A binder for this site on the DoxX family protein from Alloactinosynnema sp. L-07 faces a mixed chemical problem: a long helical surface rich in leucine and aromatic side chains, with charged residues at both ends. Every structure and outcome described here comes from computational prediction rather than measurement.

Target sequence: MLRRLARPMLAAIFIGGGLESLRDPAAHAEQAKALLDRLPGDSHTLVRLDGAVKVGAGAALALGRFPKASALLLFASLVPTTLGAHRFWAEKDAAVAKQEQVHFAKNLGLLGGLLLAITAAERQR

Starting binder sequence: SLEELVEKLNGILYSEHMTAGSIAANAKTLKEAKAALKEAKKRLKRALKSLKKAFKELGYDPKTESIYLIVVAVAKIFFGEMFKDLKKKIKELQ

Structure prediction before any mutation:
Amino acid sequence: MLRRLARPMLAAIFIGGGLESLRDPAAHAEQAKALLDRLPGDSHTLVRLDGAVKVGAGAALALGRFPKASALLLFASLVPTTLGAHRFWAEKDAAVAKQEQVHFAKNLGLLGGLLLAITAAERQR
Amino acid sequence: SLEELVEKLNGILYSEHMTAGSIAANAKTLKEAKAALKEAKKRLKRALKSLKKAFKELGYDPKTESIYLIVVAVAKIFFGEMFKDLKKKIKELQ
Repeated sequence: MLRRLARPMLAAIFIGGGLESLRDPAAHAEQAKALLDRLPGDSHTLVRLDGAVKVGAGAALALGRFPKASALLLFASLVPTTLGAHRFWAEKDAAVAKQEQVHFAKNLGLLGGLLLAITAAERQR
Repeated sequence: SLEELVEKLNGILYSEHMTAGSIAANAKTLKEAKAALKEAKKRLKRALKSLKKAFKELGYDPKTESIYLIVVAVAKIFFGEMFKDLKKKIKELQ
């Protein structure tokens, strides 16, 4: 019961975030520039692709379709997003650094929740 | 239980990385930046030891559980990016 509720709640965050990446890829590309500059391909295209992955995998997770694959894909997407967007250890402004540290911590919580979703899917196989 | 393991693994990564990152963010001098890098390397080693110990204490084999490998990879990646930025800061302060 509770695991069924956790999947839609977890999914909503990724669907929302993915839609924002699709809506405004330029802002997200600039925020994650330090990481995106190391990847092949156009930064706007990469942000839009990541957004599409989050919406698609988030929807699949919410519906209980392919829960292990969906959770793994979201996990794989969230790691570089966190490193690109929330490098609090490198922020020069102390107030901004604290704000980014909070976002980083929230993303660590989401990664933990995705690991729980992966373990739940493995036991139900 | 795997839920208990995931919570413990997440807590270890949170405490070690967040503390090392706070020290790195507050490092303003060359001496402080060098100390922050040394501290971050020490904390990664401690985090990896703690992750392995937690896995074994709860009765799980690190060699057979994909979750262990995933968490270790994440720890190395997150600390690795912090090392990169600290080394850049050290170069800038020299």

The binder is a 94-residue minibinder that meets the target with helices 1 and 3. Each mutant is made from, and compared with, the template, meaning the best design so far. Target residues are labelled as such, and all others belong to the binder.

V6E+K84R is predicted to be neutral, so the starting design remains the template. In helix 1, V6 lies against target L115 and L116, whereas glutamate touches target G112 and L116. In helix 3, R84 gains contact with target R38 but, like lysine, sets a positive charge beside it. Losses elsewhere, including the salt bridge from E3 to target R3, carry no evident net cost.

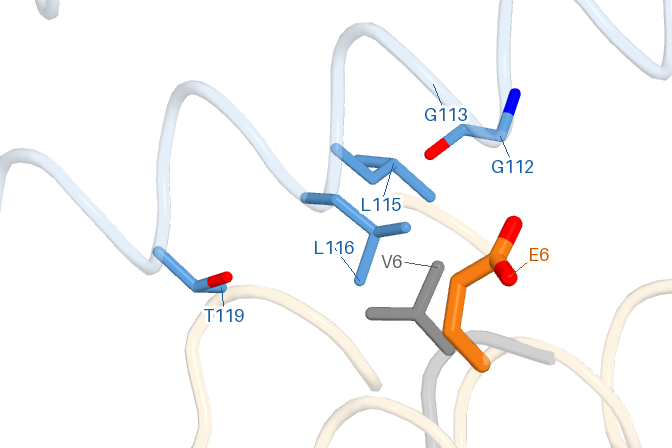
V6E near target G112, L115 and L116, with the old side chain in gray, the new one in orange and target residues in blue. Each close-up shows one of several predicted models, with close polar atoms joined by dashes; only those that persist from model to model count as bonds in the text.

N10H+H17F is predicted to bind better and becomes the template. Both positions lie in helix 1. H10 preserves the asparagine's hydrogen bond to the backbone of target L108 and adds contact with target G112. F17 sits among target F88, W89 and F104, as histidine does. A nonpolar ring plausibly suits this aromatic cluster better, although either replacement could account for the gain.

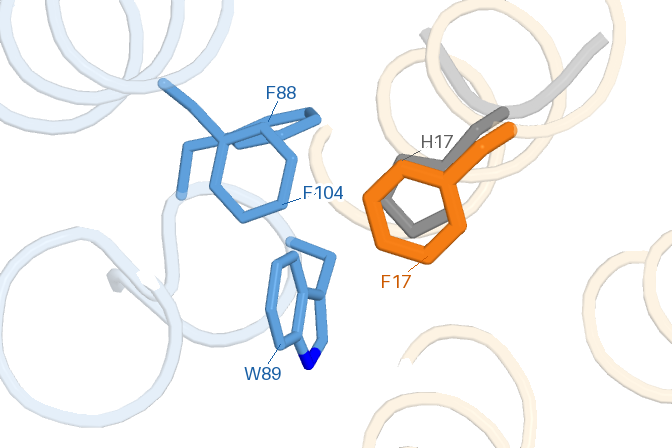
H17F among target F88, W89 and F104.

With V71W+F78Q+M82K, the modelled interface deteriorates sharply. In the template's helix 3, V71 only grazes target L115, but F78 nestles among target L83, F104, L108 and L111, and M82 rests on target W89. The mutant cannot be placed reliably, so its contacts are unknown. Polar groups on these hydrophobic surfaces are a likely cost, and the bulk of tryptophan may add to it.

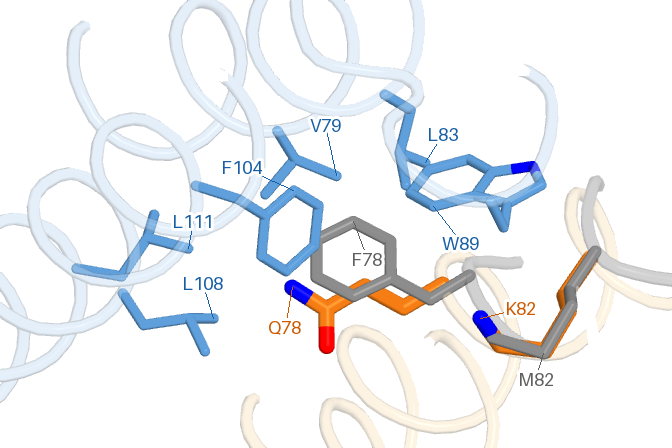
F78Q+M82K with target L83, W89, F104, L108 and L111.

D85W+K89M comes out behind in the prediction. D85, in helix 3, forms a salt bridge with target R87 and a hydrogen bond to target W89. Tryptophan still touches target W89 and A90, and hydrogen-bonds to the former's backbone, but cannot supply the ion pair, which may explain the decline. M89 gives up only the lysine's marginal contact with target W89.

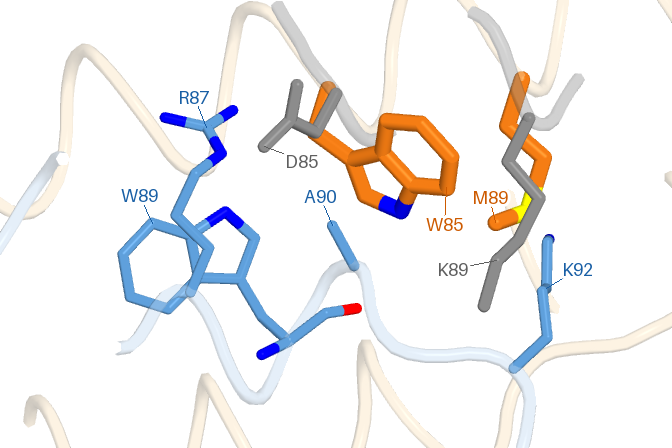
D85W+K89M beside target R87, W89, A90 and K92.

H10F+M18Q+V74F is predicted to be strongly deleterious. M18, in helix 1, spans target F88, Q101, F104, A105 and L108, of which glutamine retains only F88. F10 exchanges a backbone hydrogen bond for contact with target L111 and L115, while F74 in helix 3 reaches beyond target F75 to V79 and L111. Lost methionine packing is a plausible cause, as is crowding by the new rings, since F78 loses touch with target L111.

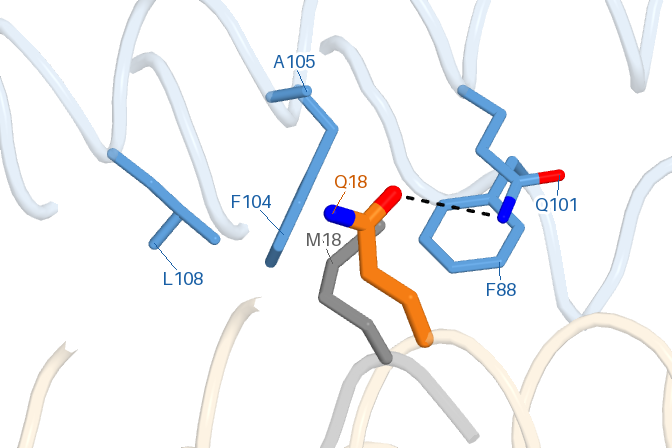
M18Q with target F88, Q101, F104, A105 and L108.

Y14F+M82L leaves predicted binding essentially unchanged and is not carried forward. F14 in helix 1 covers target A105 and L108 just as tyrosine does, and leucine takes over the methionine's contact with target W89. Neither the hydroxyl nor the sulfur appears essential.

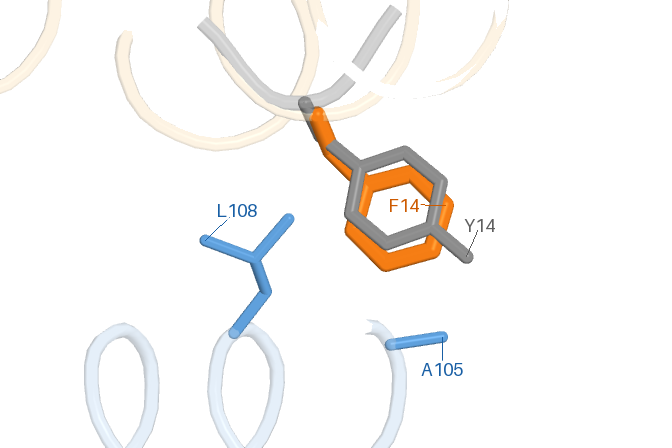
Y14F against target A105 and L108.

E3M+V71M+E81P is predicted to bind worse. M3 stays on target L116 but forfeits the salt bridge to target R123, and M71 finds no stable partner. P81 loses the glutamate's salt bridges to target R38 and R87 and only brushes the surface. The missing ion pairs may be responsible, though proline could also distort helix 3.

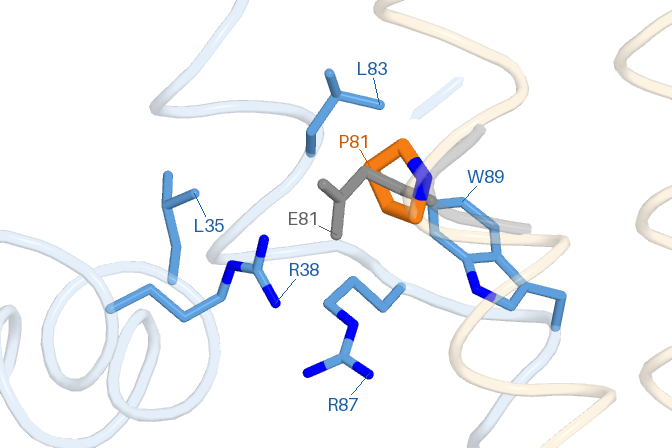
E81P near target R38, L83, R87 and W89.

The modelled interface deteriorates with E81W+M82K. W81 lies against target L35, R38, L83 and R87, but forms neither of the glutamate's salt bridges. K82 keeps the methionine's contact with target W89 while bringing a positive charge to a region that already holds target arginines. Broader packing apparently fails to compensate for the poorer charge match.

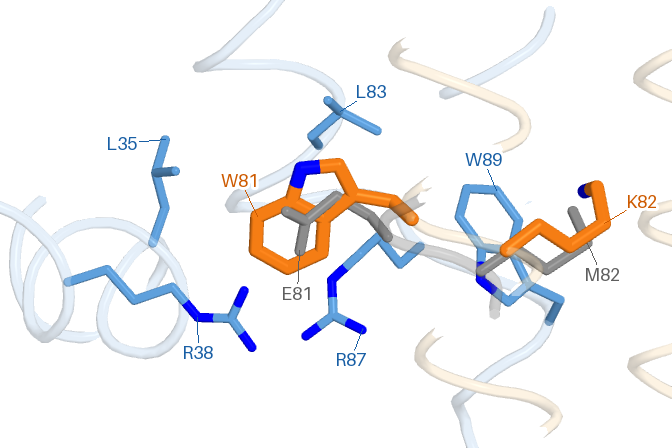
E81W+M82K with target L35, R38, L83, R87 and W89.

H10F+K84A comes out level in the prediction, and the template stands. F10 gives up the hydrogen bond to target L108 but adds target F75, L111 and L115 to its contacts, while A84 withdraws from target R38. Because H10F is tolerated here, the large decline of H10F+M18Q+V74F probably involves M18Q, V74F or both.

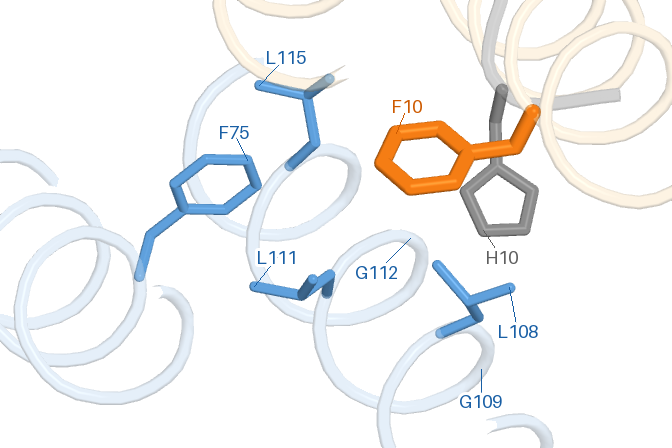
H10F near target F75, L108, L111, G112 and L115.

F17E+M18L+A25E is predicted to be deleterious. Of the aromatic cluster around F17, glutamate touches only target F104. L18 retains the methionine's contacts except target Q101, and position 25, farther along helix 1, shifts from target W89 to A97. Exchanging a ring for a carboxylate at the cluster seems the likeliest cost, but it is not tested alone.

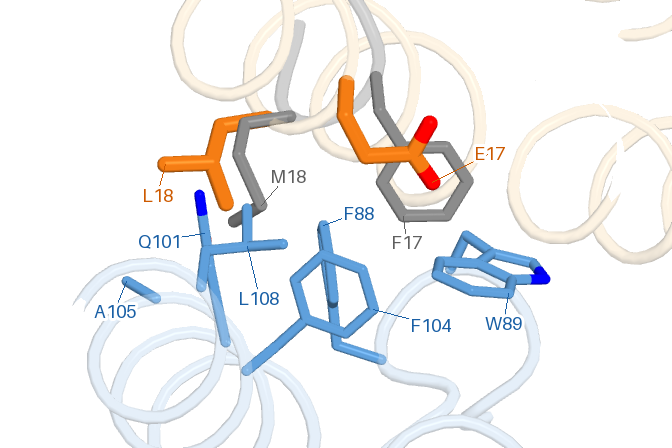
F17E+M18L with target F88, W89, Q101, F104 and L108.

L2Y+K84E is predicted to be neutral and is not retained. At the start of helix 1, tyrosine keeps the leucine's contact with target T119 and also reaches target R123. E84 removes the positive charge near target R38 without forming a steady salt bridge, which suggests that charge matters little at this position.

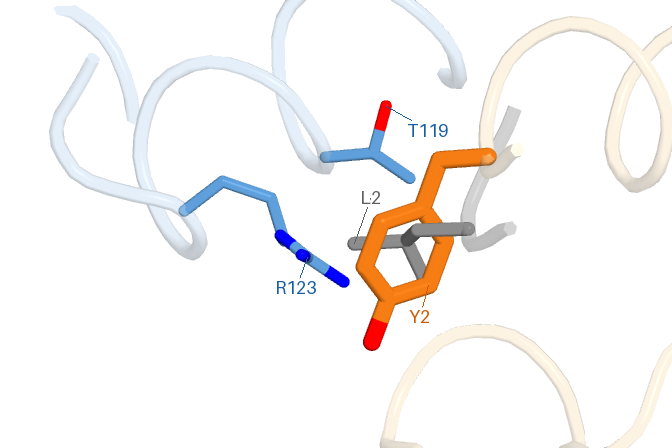
L2Y beside target T119 and R123.

F17Q+A25D+E81K comes out far behind in the prediction. No dependable bound arrangement emerges, so only the template's contacts can inform an explanation. Polar groups replace F17 and A25, both of which touch target W89, and lysine reverses the charge that pairs with target R38 and R87. Packing and electrostatics probably suffer together.

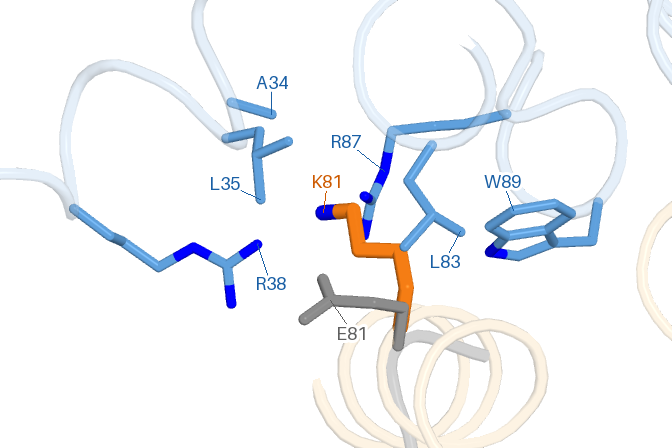
E81K, with the mutant superimposed on the template's pose, near target R38, L83 and R87.

L2Q+L58E+I70M is predicted to be beneficial, and all three replacements enter the template. Q2 touches target T119 as leucine does, and position 58 in helix 2 has no stable target contact before or after. In helix 3, M70 extends the isoleucine's contact with target F75 to target L72. The longer, flexible side chain offers the most visible explanation, although the other replacements may contribute.

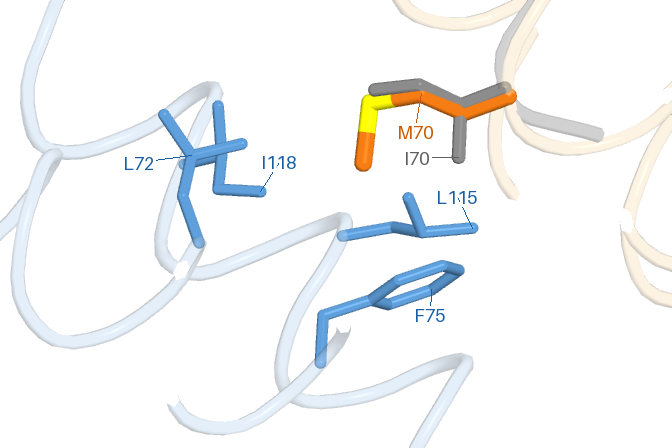
I70M with target L72, F75, L115 and I118.

S22H+M82K is predicted to bind worse than this template. S22 in helix 1 scarcely reaches the target, whereas histidine hydrogen-bonds to target Q101. K82 stays against target W89, but F17 loses target F88 and E3 loses its salt bridge to target R123. Every mutant containing M82K falls behind, which casts suspicion on the lysine without isolating it.

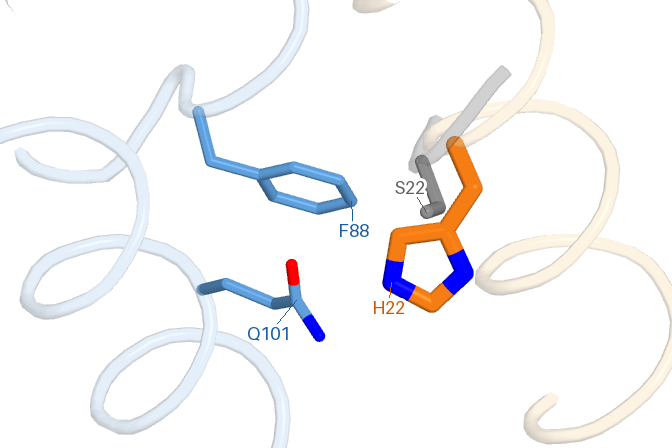
S22H beside target F88 and Q101.

F78Y+K84E makes no clear difference to predicted binding, so the template is kept. Y78 preserves the ring's contacts with target L83, F104 and L108, loses target L111 and hydrogen-bonds to the backbone of target V79. That bond may offset the cost of placing a hydroxyl in nonpolar surroundings. E84 again finds no lasting partner.

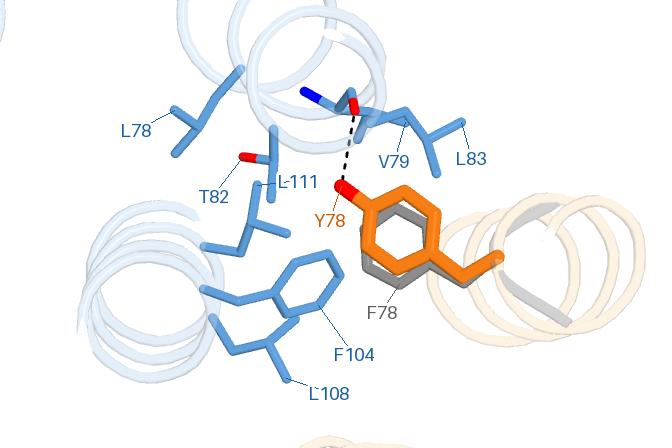
F78Y among target V79, L83, F104, L108 and L111.

Y14R+F17L is predicted to be neutral and is not adopted. R14 keeps target L108 but loses target A105. L17 leaves target F88 and W89 and lies against target F104 and L108, suggesting that an aliphatic group can serve here. Added packing by M70 and F78 may balance the losses, which include the salt bridge from E81 to target R87.

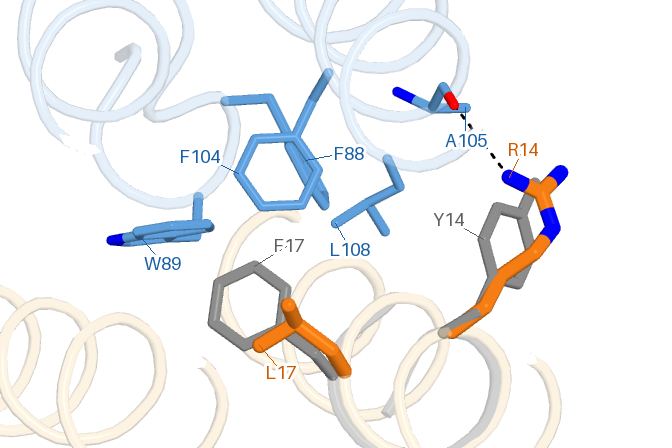
Y14R+F17L with target F88, W89, F104, A105 and L108.

With S22G+A25L, the modelled interface neither improves nor deteriorates, and the template is unchanged. Glycine, like serine, only skims target F88 and Q101. L25 touches target A97 in place of the alanine's contact with target W89, consistent with a tolerant edge of the interface.

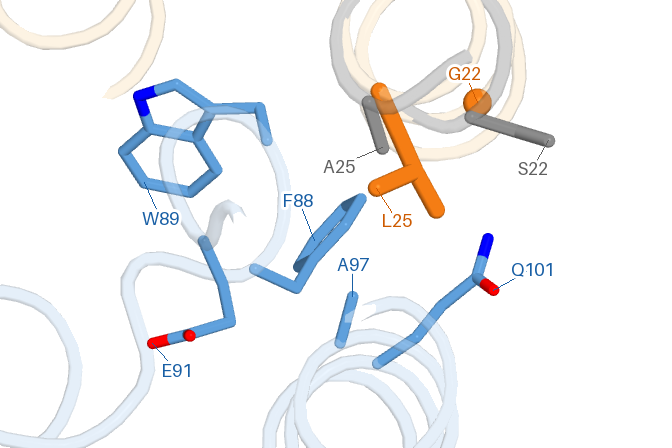
S22G+A25L near target F88, W89, A97 and Q101.

F78M+K84Y comes out ahead in the prediction, and both replacements are kept. M78 holds the phenylalanine's contacts with target L83, F104 and L108, though not L111. Y84 lays an uncharged ring against target R38, where lysine presents a like charge. Since mutants carrying K84A or K84E are neutral, charge removal alone is an unlikely explanation. Tyrosine packing, methionine flexibility or both may supply the gain.

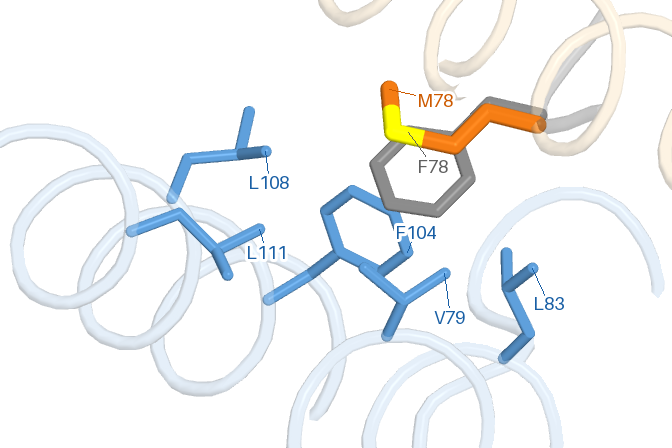
F78M among target V79, L83, F104, L108 and L111.

The best design overall is therefore N10H+H17F+L2Q+L58E+I70M+F78M+K84Y. It comes out far ahead of the starting design in the prediction, and its interface is modelled with confidence.

Final binder sequence: SQEELVEKLHGILYSEFMTAGSIAANAKTLKEAKAALKEAKKRLKRALKSLKKAFKEEGYDPKTESIYLMVVAVAKIMFGEMFYDLKKKIKELQ

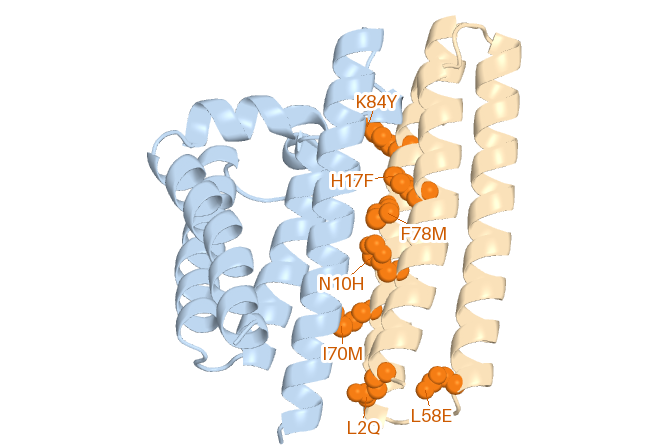
The whole final complex, with the target in pale blue, the binder in pale orange and side chains that differ from the start as orange spheres.

For this target, the predictions favor a hydrophobic face on helices 1 and 3, flanked by acidic residues. At its center, F17, M18, M78 and M82 together cover target L83, F88, W89, F104 and L108. Sizeable, largely nonpolar side chains appear more important here than exact identity, since mutants with L17, Y78 or L82 hold level. Y14 and H10 continue the face over target A105, L108 and G112, with histidine adding a backbone hydrogen bond. V6 meets target L115 and L116, while M70 and V74 cover the patch at target L72 and F75.

At the margins, the predictions favor carboxylates at 81 and 85 for target R38 and R87, and possibly at 3 for target R123. Tyrosine at 84 is favored in combination with M78, although that position, like position 2, accepts varied chemistry. The replacements to avoid, all inferred from mutants with several changes, are glutamate or glutamine at 17, glutamine at 18 or 78, lysine at 82, and any that remove the acid at 81 or 85, even in exchange for a large aromatic side chain.